Substitutions in a nanobody against a bacterial response regulator

The target is a response regulator from Parvularcula marina, possibly a single domain of the full protein. Every structure and binding outcome described here was predicted by computer, and none was measured.

Target sequence: MMLQYSVSETGMKLSGFKILVLEDDPIIALDVEMSLQDYGADVVHCLSPEEALEAMTQHVFNCAVLDVNLGKNKTCADVAVRLKEYGIPFILHSGDLRRRGELIEEIGAPVVVKPSSDEQLVNCLVDHLTQTGHLSA

Starting nanobody: QVKLEESGGGLVQAGGSLRLSCAASGSTFGVKGMGWFRQAPGKEREFVADIPLSTGSTYYADSVKGRFTIYRDNYKNTVYLQMNSLKPEDTAVYYCNAVDFIRQKVYWGQGTQVTVSS

Here is the predicted structure of the unmutated complex.
């Protein structure tokens, strides 16, 4: 099917944005990356919190999407702290609110629950960027 | 423009120490973080250490934890890398970088050579 069936009116909402995606499952990461790219974003995907911290020294990110649970008992916690230190807005993308509910509350960022549609993810991010003054309403 | 000038490289015996310096100058108001990378011959450039220029945590590559320390002075735009217990595998050109949030650019220095002999 050709792209003429996509909703093109939303394809520019994230134009000019460089977005950090932290997700340890490469299939989910690709889906998230493609969703954001469809709205005009430039995406850097990281599979681990270490990769994300390193990427923040090599790129200037406008916002981020963080998976909370990253396998091997790792979480997004250190990345969230560094994003807050730099004033970079972010949302959480979580498959299990019950296992990490205390961490999610402590971080205090908006949450999109997996599985999510492209629109749910992008709208949550855009709403947050607008409310924090990083995107015009 | 941000200009980065590294210094302090040289030749040192294994087990020795060096201190690298990186001075950021020019229009530095947007710079929120600075870091060190290194590139050995025939290898990709790799991350070494990072420091935010406001309050915040330093971060290190696993290969240098406990041996290297990144810190900054009162000028806020000058950072140092104290390298202790140096090993031959630390031999590389060391590059400083700076992350500028106003210009939305990462600036790199030209590098300083560190050579660790057996």
């Amino acid at each position: 099917m050709m792209l003429q069936y996509s909703v093109s009116e939303t394809g520019m909402k994230l134009s000019g944005f460089k977005i950090l995606v932290l997700e340890d499952d490469p299939i989910i990461a690709l889906d998230v990356e493609m969703s954001l790219q469809d709205y005009g974003a430039d995406v850097v995907h990281c599979l681990s919190p270490e990769e994300a911290l390193e990427a923040m020294t090599q790129h200037v990110f406008n916002c981020a999407v963080l998976d909370v649970n990253l396998g091997k008992n790792k979480t997004c916690a250190d990345v969230a702290v560094r994003l807050k230190e730099y004033g970079i807005p972010f949302i959480l993308h979580s498959g299990d609110l019950r296992r990490r509910g205390e961490l999610i509350e402590e971080i205090g960022a908006p949450v999109v629950v997996k599985p999510s549609s492209d629109e749910q993810l992008v709208n949550c991010l855009v709403d947050h960027l607008t409310q924090t003054g990083h995107l015009s309403a | 423009q941000v200009k980065l000038e590294e210094s302090g490289g040289g030749l040192v015996q294994a087990g020795g120490s060096l201190r690298l310096s990186c001075a950021a100058s020019g229009s530095t108001f947007g710079v929120k973080g600075m870091g060190w990378f290194r590139q050995a011959p025939g290898k990709e450039r790799e991350f070494v250490a990072d420091i935010p220029l406001s309050t915040g945590s330093t971060y290190y590559a696993d290969s240098v934890k406990g041996r290297f320390t990144i810190y900054r002075d009162n000028y806020k735009n000058t950072v140092y890398l104290q390298m202790n217990s140096l090993k031959p595998e630390d031999t590389a050109v060391y590059y400083c970088n700076a992350v500028d949030f106003i210009r939305q650019k990462v600036y790199w220095g030209q590098g300083t050579q560190v050579t660790v002999s057996s």

Residues are numbered sequentially along each chain, without an antibody numbering scheme. The target's site centred on two helical stretches, one bearing L53, E54, M56, T57 and Q58, the other R82, E85 and Y86. Neighbouring loops added H59, V60, N62 and I88.

In the starting model, the nanobody's K32, in CDR1, hydrogen-bonded to the backbone of target Y86. CDR2 faced target L53, T57, R82, E85 and Y86, with binder D50 forming a salt bridge to R82. CDR3 lay against target residues 57 to 60, Y86 and I88, while framework residues F37 and F47 rested on the first helix. Each step below applied substitutions to the running best, beginning with this design.

In the first step, F29S/K105E seemed to enhance predicted affinity greatly, and the variant became the running best. Binder position 29, in CDR1, made no steady target contact as either residue. Position 105, in CDR3, only grazed target V60 before and after. The pair removed an aromatic ring and reversed a charge, but the contacts did not explain the gain or show which change mattered.

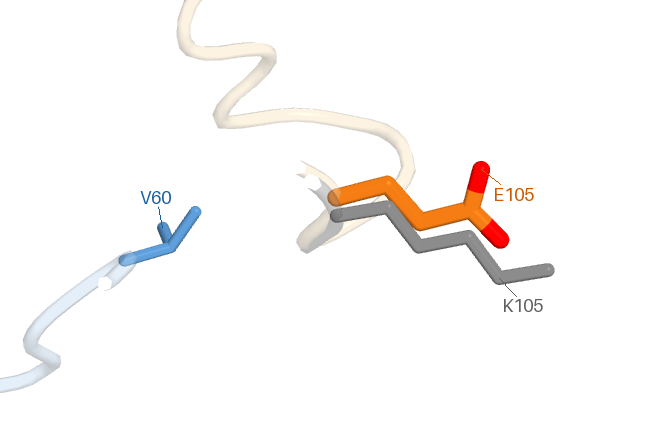
K105E near target V60, with the old side chain in gray, the new one in orange and the target's residues in blue. The close-ups each come from a single predicted structure, whose polar contacts are dashed; a bond that most other predictions lack is treated as absent in the text.

I'd call the next substitution, P52L, a winner for predicted binding, and it was carried forward. In CDR2, both proline and leucine packed against target R82, E85 and Y86. Leucine may have fitted the tyrosine ring and the nonpolar stems of the charged residues better, or freed the loop's backbone. Nearby, binder S57 gained a hydrogen bond to target R82, while binder T55 lost its hold on E85.

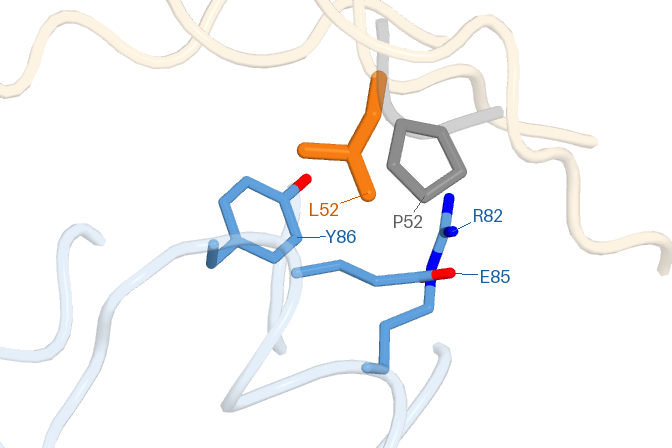
P52L beside target R82, E85 and Y86.

Y59N/F101L lowered predicted binding sharply and was dropped. Binder position 59, in CDR2, still touched target L53. In CDR3, F101 had spanned target V60, Y86 and I88, whereas leucine no longer reached I88. Binder K32 also lost its bond to the Y86 backbone. Both substitutions shrank an aromatic side chain on a nonpolar surface, so either could have been costly.

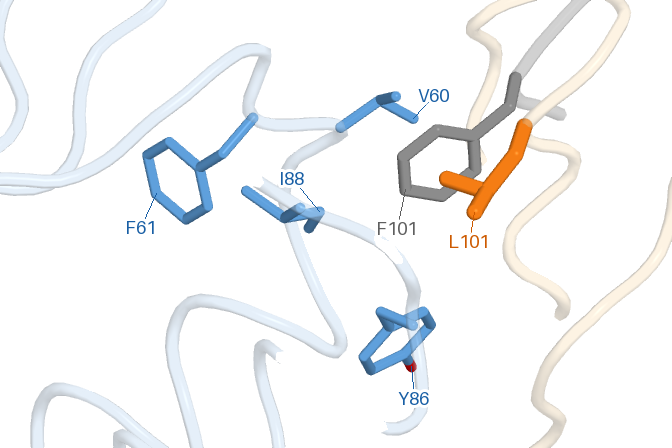
F101L among target V60, F61, Y86 and I88.

The L52N/S57N variant's modelled engagement with the target faded greatly, so the running best stood. Binder N52 hydrogen-bonded to the backbone of target E85 and still touched Y86, but gave up leucine's packing on R82 and E85. Binder N57 kept a bond to E85 while losing serine's bonds to R82. The new polar contact probably could not repay the loosened grip on this helix.

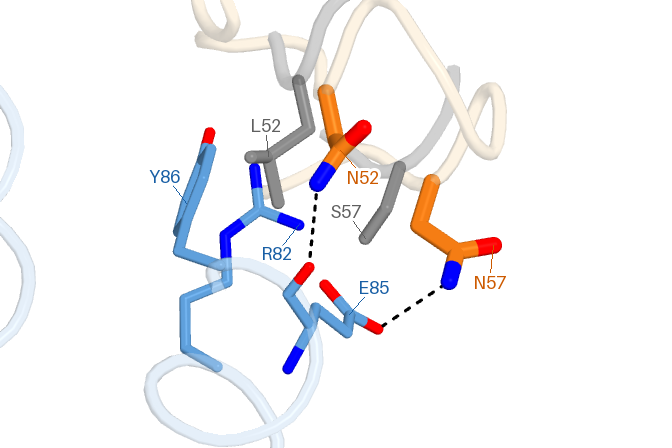
L52N/S57N facing target R82, E85 and Y86.

L52V/V99R seemed to enhance predicted affinity, and the variant became the running best, with S29 and E105 still in place. The smaller V52 kept its packing on target R82 and Y86. In CDR3, R99 preserved valine's contacts with target T57 and V60 and added hydrogen bonds to Y86 and the backbones of M56 and T57. Binder D50 traded its salt bridge with target R82 for a bond to Y86. Arginine's reach to both helices was a plausible benefit, though the two substitutions were not separated.

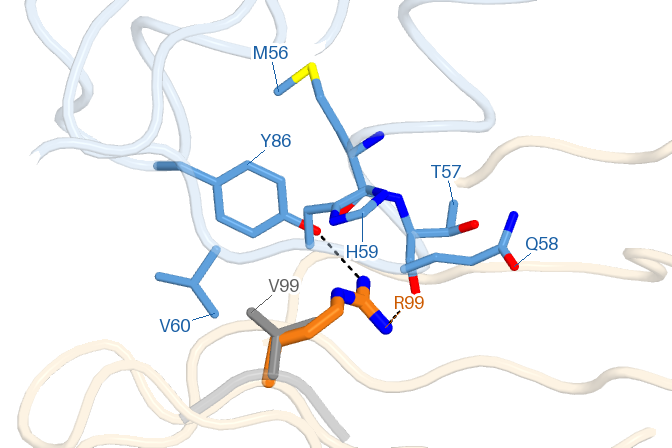
V99R with target M56, T57, V60 and Y86.

I'd call V52W/Y59I a loser for predicted binding, and it was not kept. Binder W52 touched only target Y86, while I59 left target L53 for R82. Binder K32 and D50 both lost their hydrogen bonds to Y86. The bulky tryptophan may have disturbed the arrangement around that tyrosine, although leaving L53 could also have hurt.

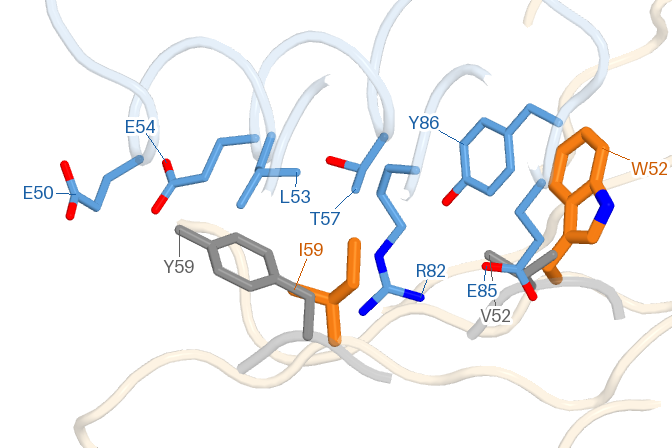
V52W/Y59I near target L53, R82, E85 and Y86.

G33V/R99S reduced predicted binding steeply and was discarded. In CDR1, V33 packed against target Y86, which glycine had only brushed. Binder S99, however, lost all of arginine's hydrogen bonds and made just a glancing contact with target V60. Binder K32, F37 and F47 also shed packing. Serine was probably too short to fill the space, and valine may have crowded the area around Y86.

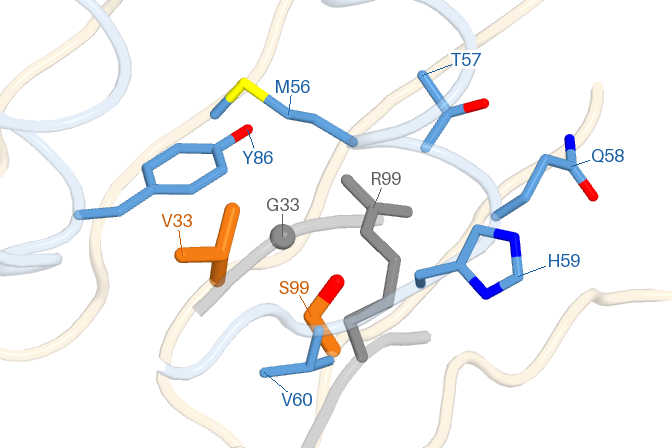
G33V/R99S near target M56, T57, V60 and Y86.

With R99K alone, modelled engagement with the target faded, and arginine stayed. Lysine kept the positive charge and the packing on target T57 and V60, but made none of the hydrogen bonds. Binder D50 regained its salt bridge to target R82 without rescuing the result. Placing a charge there without bonding partners may have carried a cost.

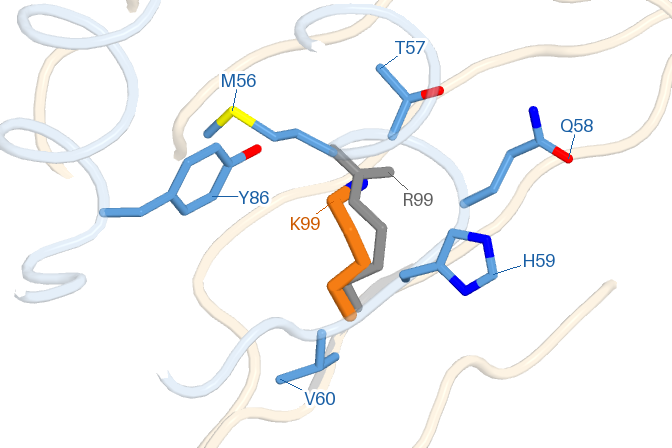
R99K beside target M56, T57, V60 and Y86.

Y59H/D100G seemed to diminish predicted affinity severely and was set aside. Binder Y59 had rested on target L53, and D100, in CDR3, had scarcely reached V60. The variant could not be placed reliably on the target, so its contacts could not be read. Glycine might have made CDR3 too flexible, or histidine might have suited L53 poorly, but both ideas were conjecture.

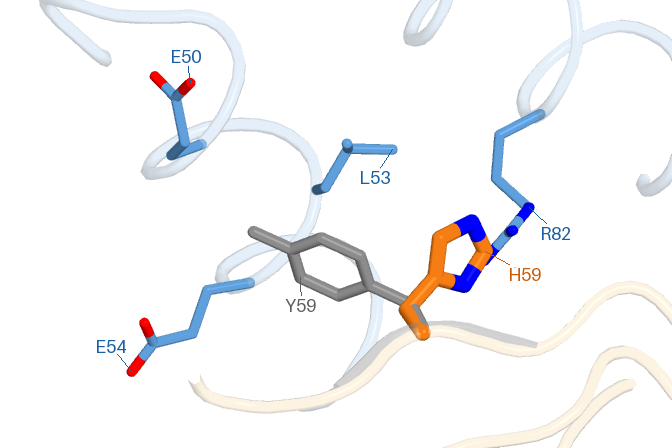
Y59H near target E50, L53, E54 and R82, with the variant laid onto the earlier design's pose.

I'd call V52Y/S57Q a heavy loser for predicted binding, and the running best held. Binder Y52 packed on target E85 and Y86 and bonded to the E85 backbone, but lost R82. Binder Q57 hardly met E85, to which serine had hydrogen-bonded. Binder T55 and T58 also lost their bonds to E85 and R82, respectively. The two larger side chains probably kept CDR2 from sitting snugly on the helix.

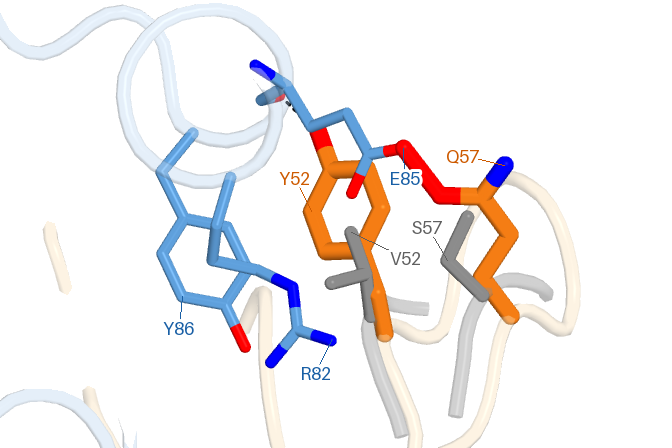
V52Y/S57Q against target R82, E85 and Y86.

R99L kept predicted binding about steady and did not displace the running best. Leucine retained the packing on target T57 and V60 without arginine's hydrogen bonds, and binder D50 switched from target Y86 back to R82. Those bonds therefore looked dispensable. Unlike lysine, leucine could cover the patch without bringing a charge that needed partners.

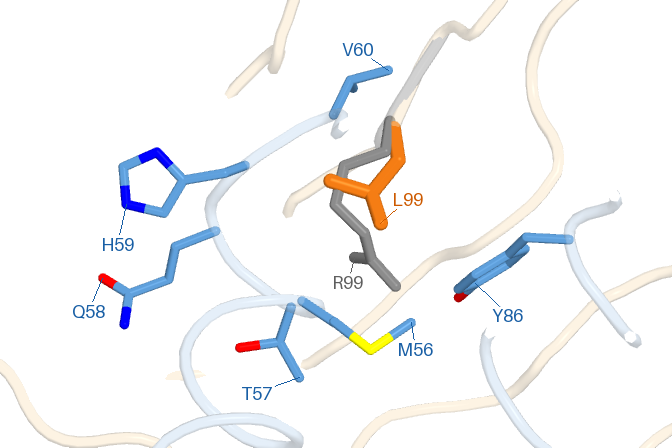
R99L beside target M56, T57, V60 and Y86.

The R99I variant's modelled engagement with the target remained roughly steady, so R99 was again retained. Isoleucine also packed on target T57 and V60, and binder D50 again paired with target R82. Its likeness to leucine suggested that a medium-sized nonpolar side chain sufficed, whichever way it branched.

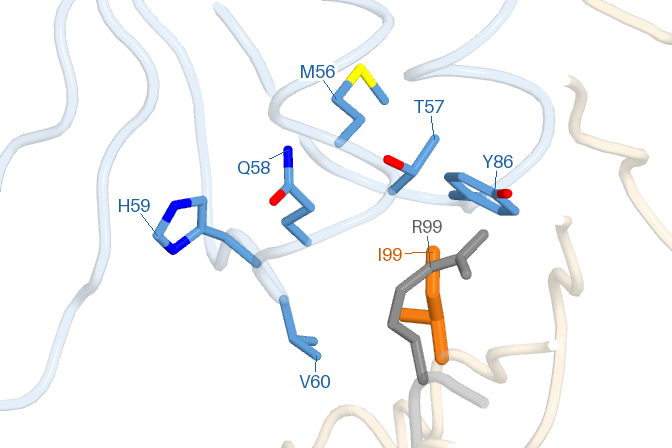
R99I beside target M56, T57, V60 and Y86.

S57Y/Y59Q seemed to diminish predicted affinity and was not adopted. Binder Y57 packed against target E85 in place of serine's hydrogen bond. Binder Q59 stayed on target L53 and added a bond to R82, but V52 lost R82 and T55 lost E85. Bulk at binder position 57 may have unsettled its neighbours, though glutamine's share of the loss was unknown.

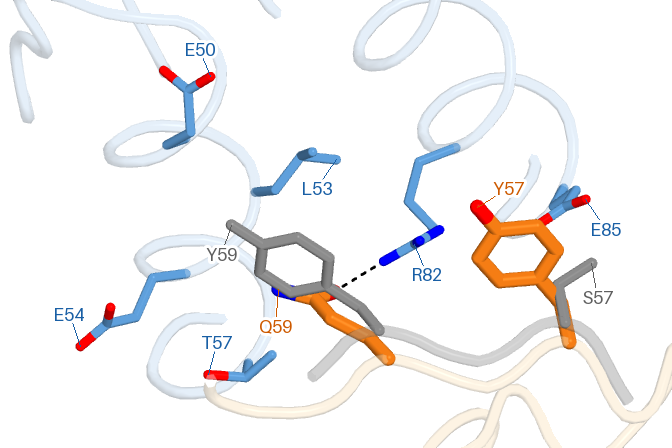
S57Y/Y59Q near target L53, R82 and E85.

I'd call Y59M neutral for predicted binding, and tyrosine stayed in the running best. Methionine packed on target L53 just as tyrosine had, with no contacts changing elsewhere. The position apparently needed neither the ring nor its hydroxyl, provided a long nonpolar side chain covered the leucine.

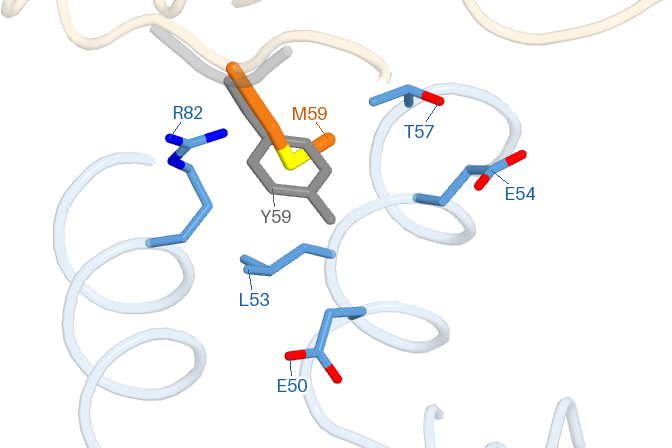
Y59M beside target L53 and its neighbours E50, E54, T57 and R82.

V31F/V52I left predicted binding about level and was not carried forward. Binder position 31, in CDR1, had no lasting target contact either way. I52 kept valine's packing on target R82 and Y86 and added E85. Binder D50 and S57 gained bonds to R82 while T55 and T58 lost theirs to the same helix, so the changes may simply have cancelled out.

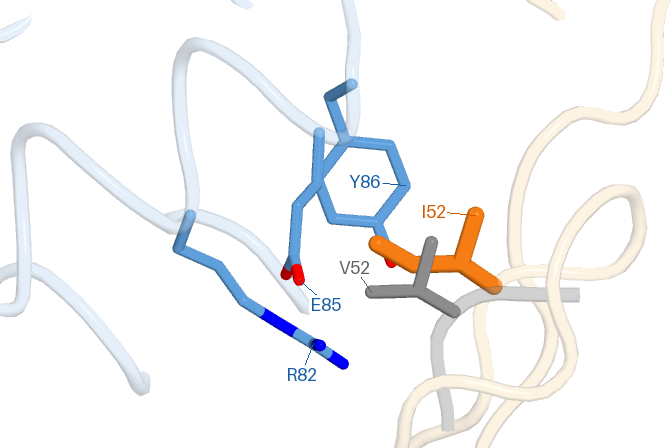
V52I against target R82, E85 and Y86.

The V31I/R99W variant's modelled engagement with the target fell steeply, leaving the running best unchanged. Binder position 31 again made no steady contact. W99 packed on target T57 and Y86 but lost V60 and all of arginine's hydrogen bonds. Since leucine and isoleucine had managed without those bonds, the large rigid ring was the likelier problem, although it was not tested alone.

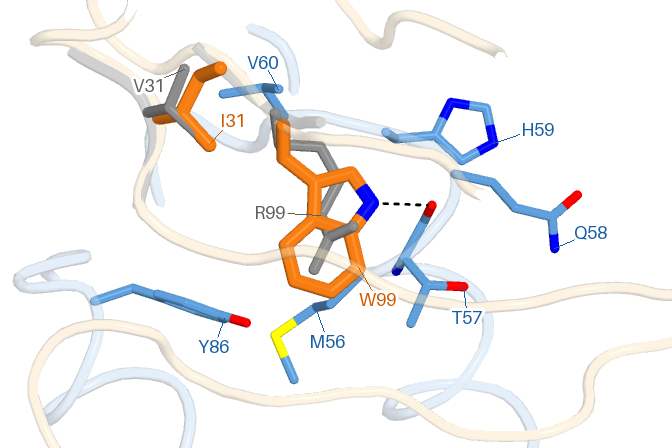
V31I/R99W, with target M56, T57, V60 and Y86 drawn.

The best design overall came from the fifth step and differed from the start by F29S/P52V/V99R/K105E. It was predicted to bind far better than the starting nanobody, with a confidently modelled interface.

Final nanobody: QVKLEESGGGLVQAGGSLRLSCAASGSTSGVKGMGWFRQAPGKEREFVADIVLSTGSTYYADSVKGRFTIYRDNYKNTVYLQMNSLKPEDTAVYYCNARDFIRQEVYWGQGTQVTVSS

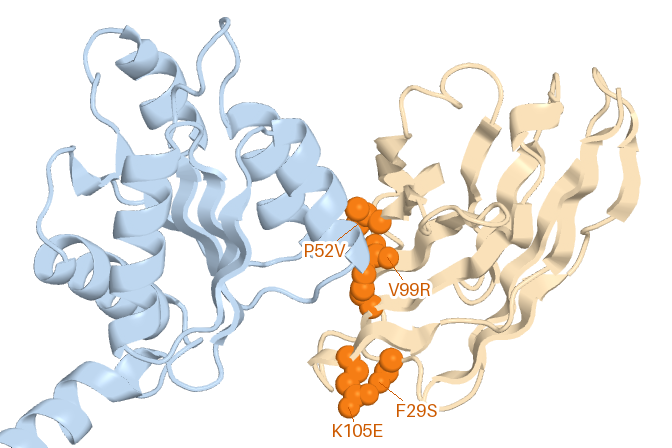
The whole final complex, with the target in pale blue, the binder in pale orange and the side chains that differ from the start as orange spheres.

The predictions favored a binder that surrounded target Y86 and covered the nonpolar surfaces nearby. Binder K32, D50, V52, R99 and F101 all met that tyrosine, with F101 also spanning target V60 and I88, and F37 and F47 resting on the helix around T57. At binder position 99, they favored arginine, which bonded to both helices, or equally leucine or isoleucine, which simply packed on target T57 and V60. Lysine did worse there, and serine and tryptophan appeared only in much weaker pairs.

In CDR2, the predictions favored a compact branched side chain at position 52, namely valine, leucine or isoleucine, against target R82 and Y86. They also favored keeping the small serine at binder position 57, facing target E85, and tyrosine or methionine at binder position 59, over target L53. S29 and E105 were worth keeping together despite their unexplained benefit.

The changes to avoid, judged mostly from paired substitutions, were aromatic or polar residues at binder position 52, larger ones at 57, shorter or more polar ones at 59, and the loss of G33, D100 or F101. An extra hydrogen bond or salt bridge did not reliably improve predicted binding, and close packing by side chains of the right size appeared to be the better guide.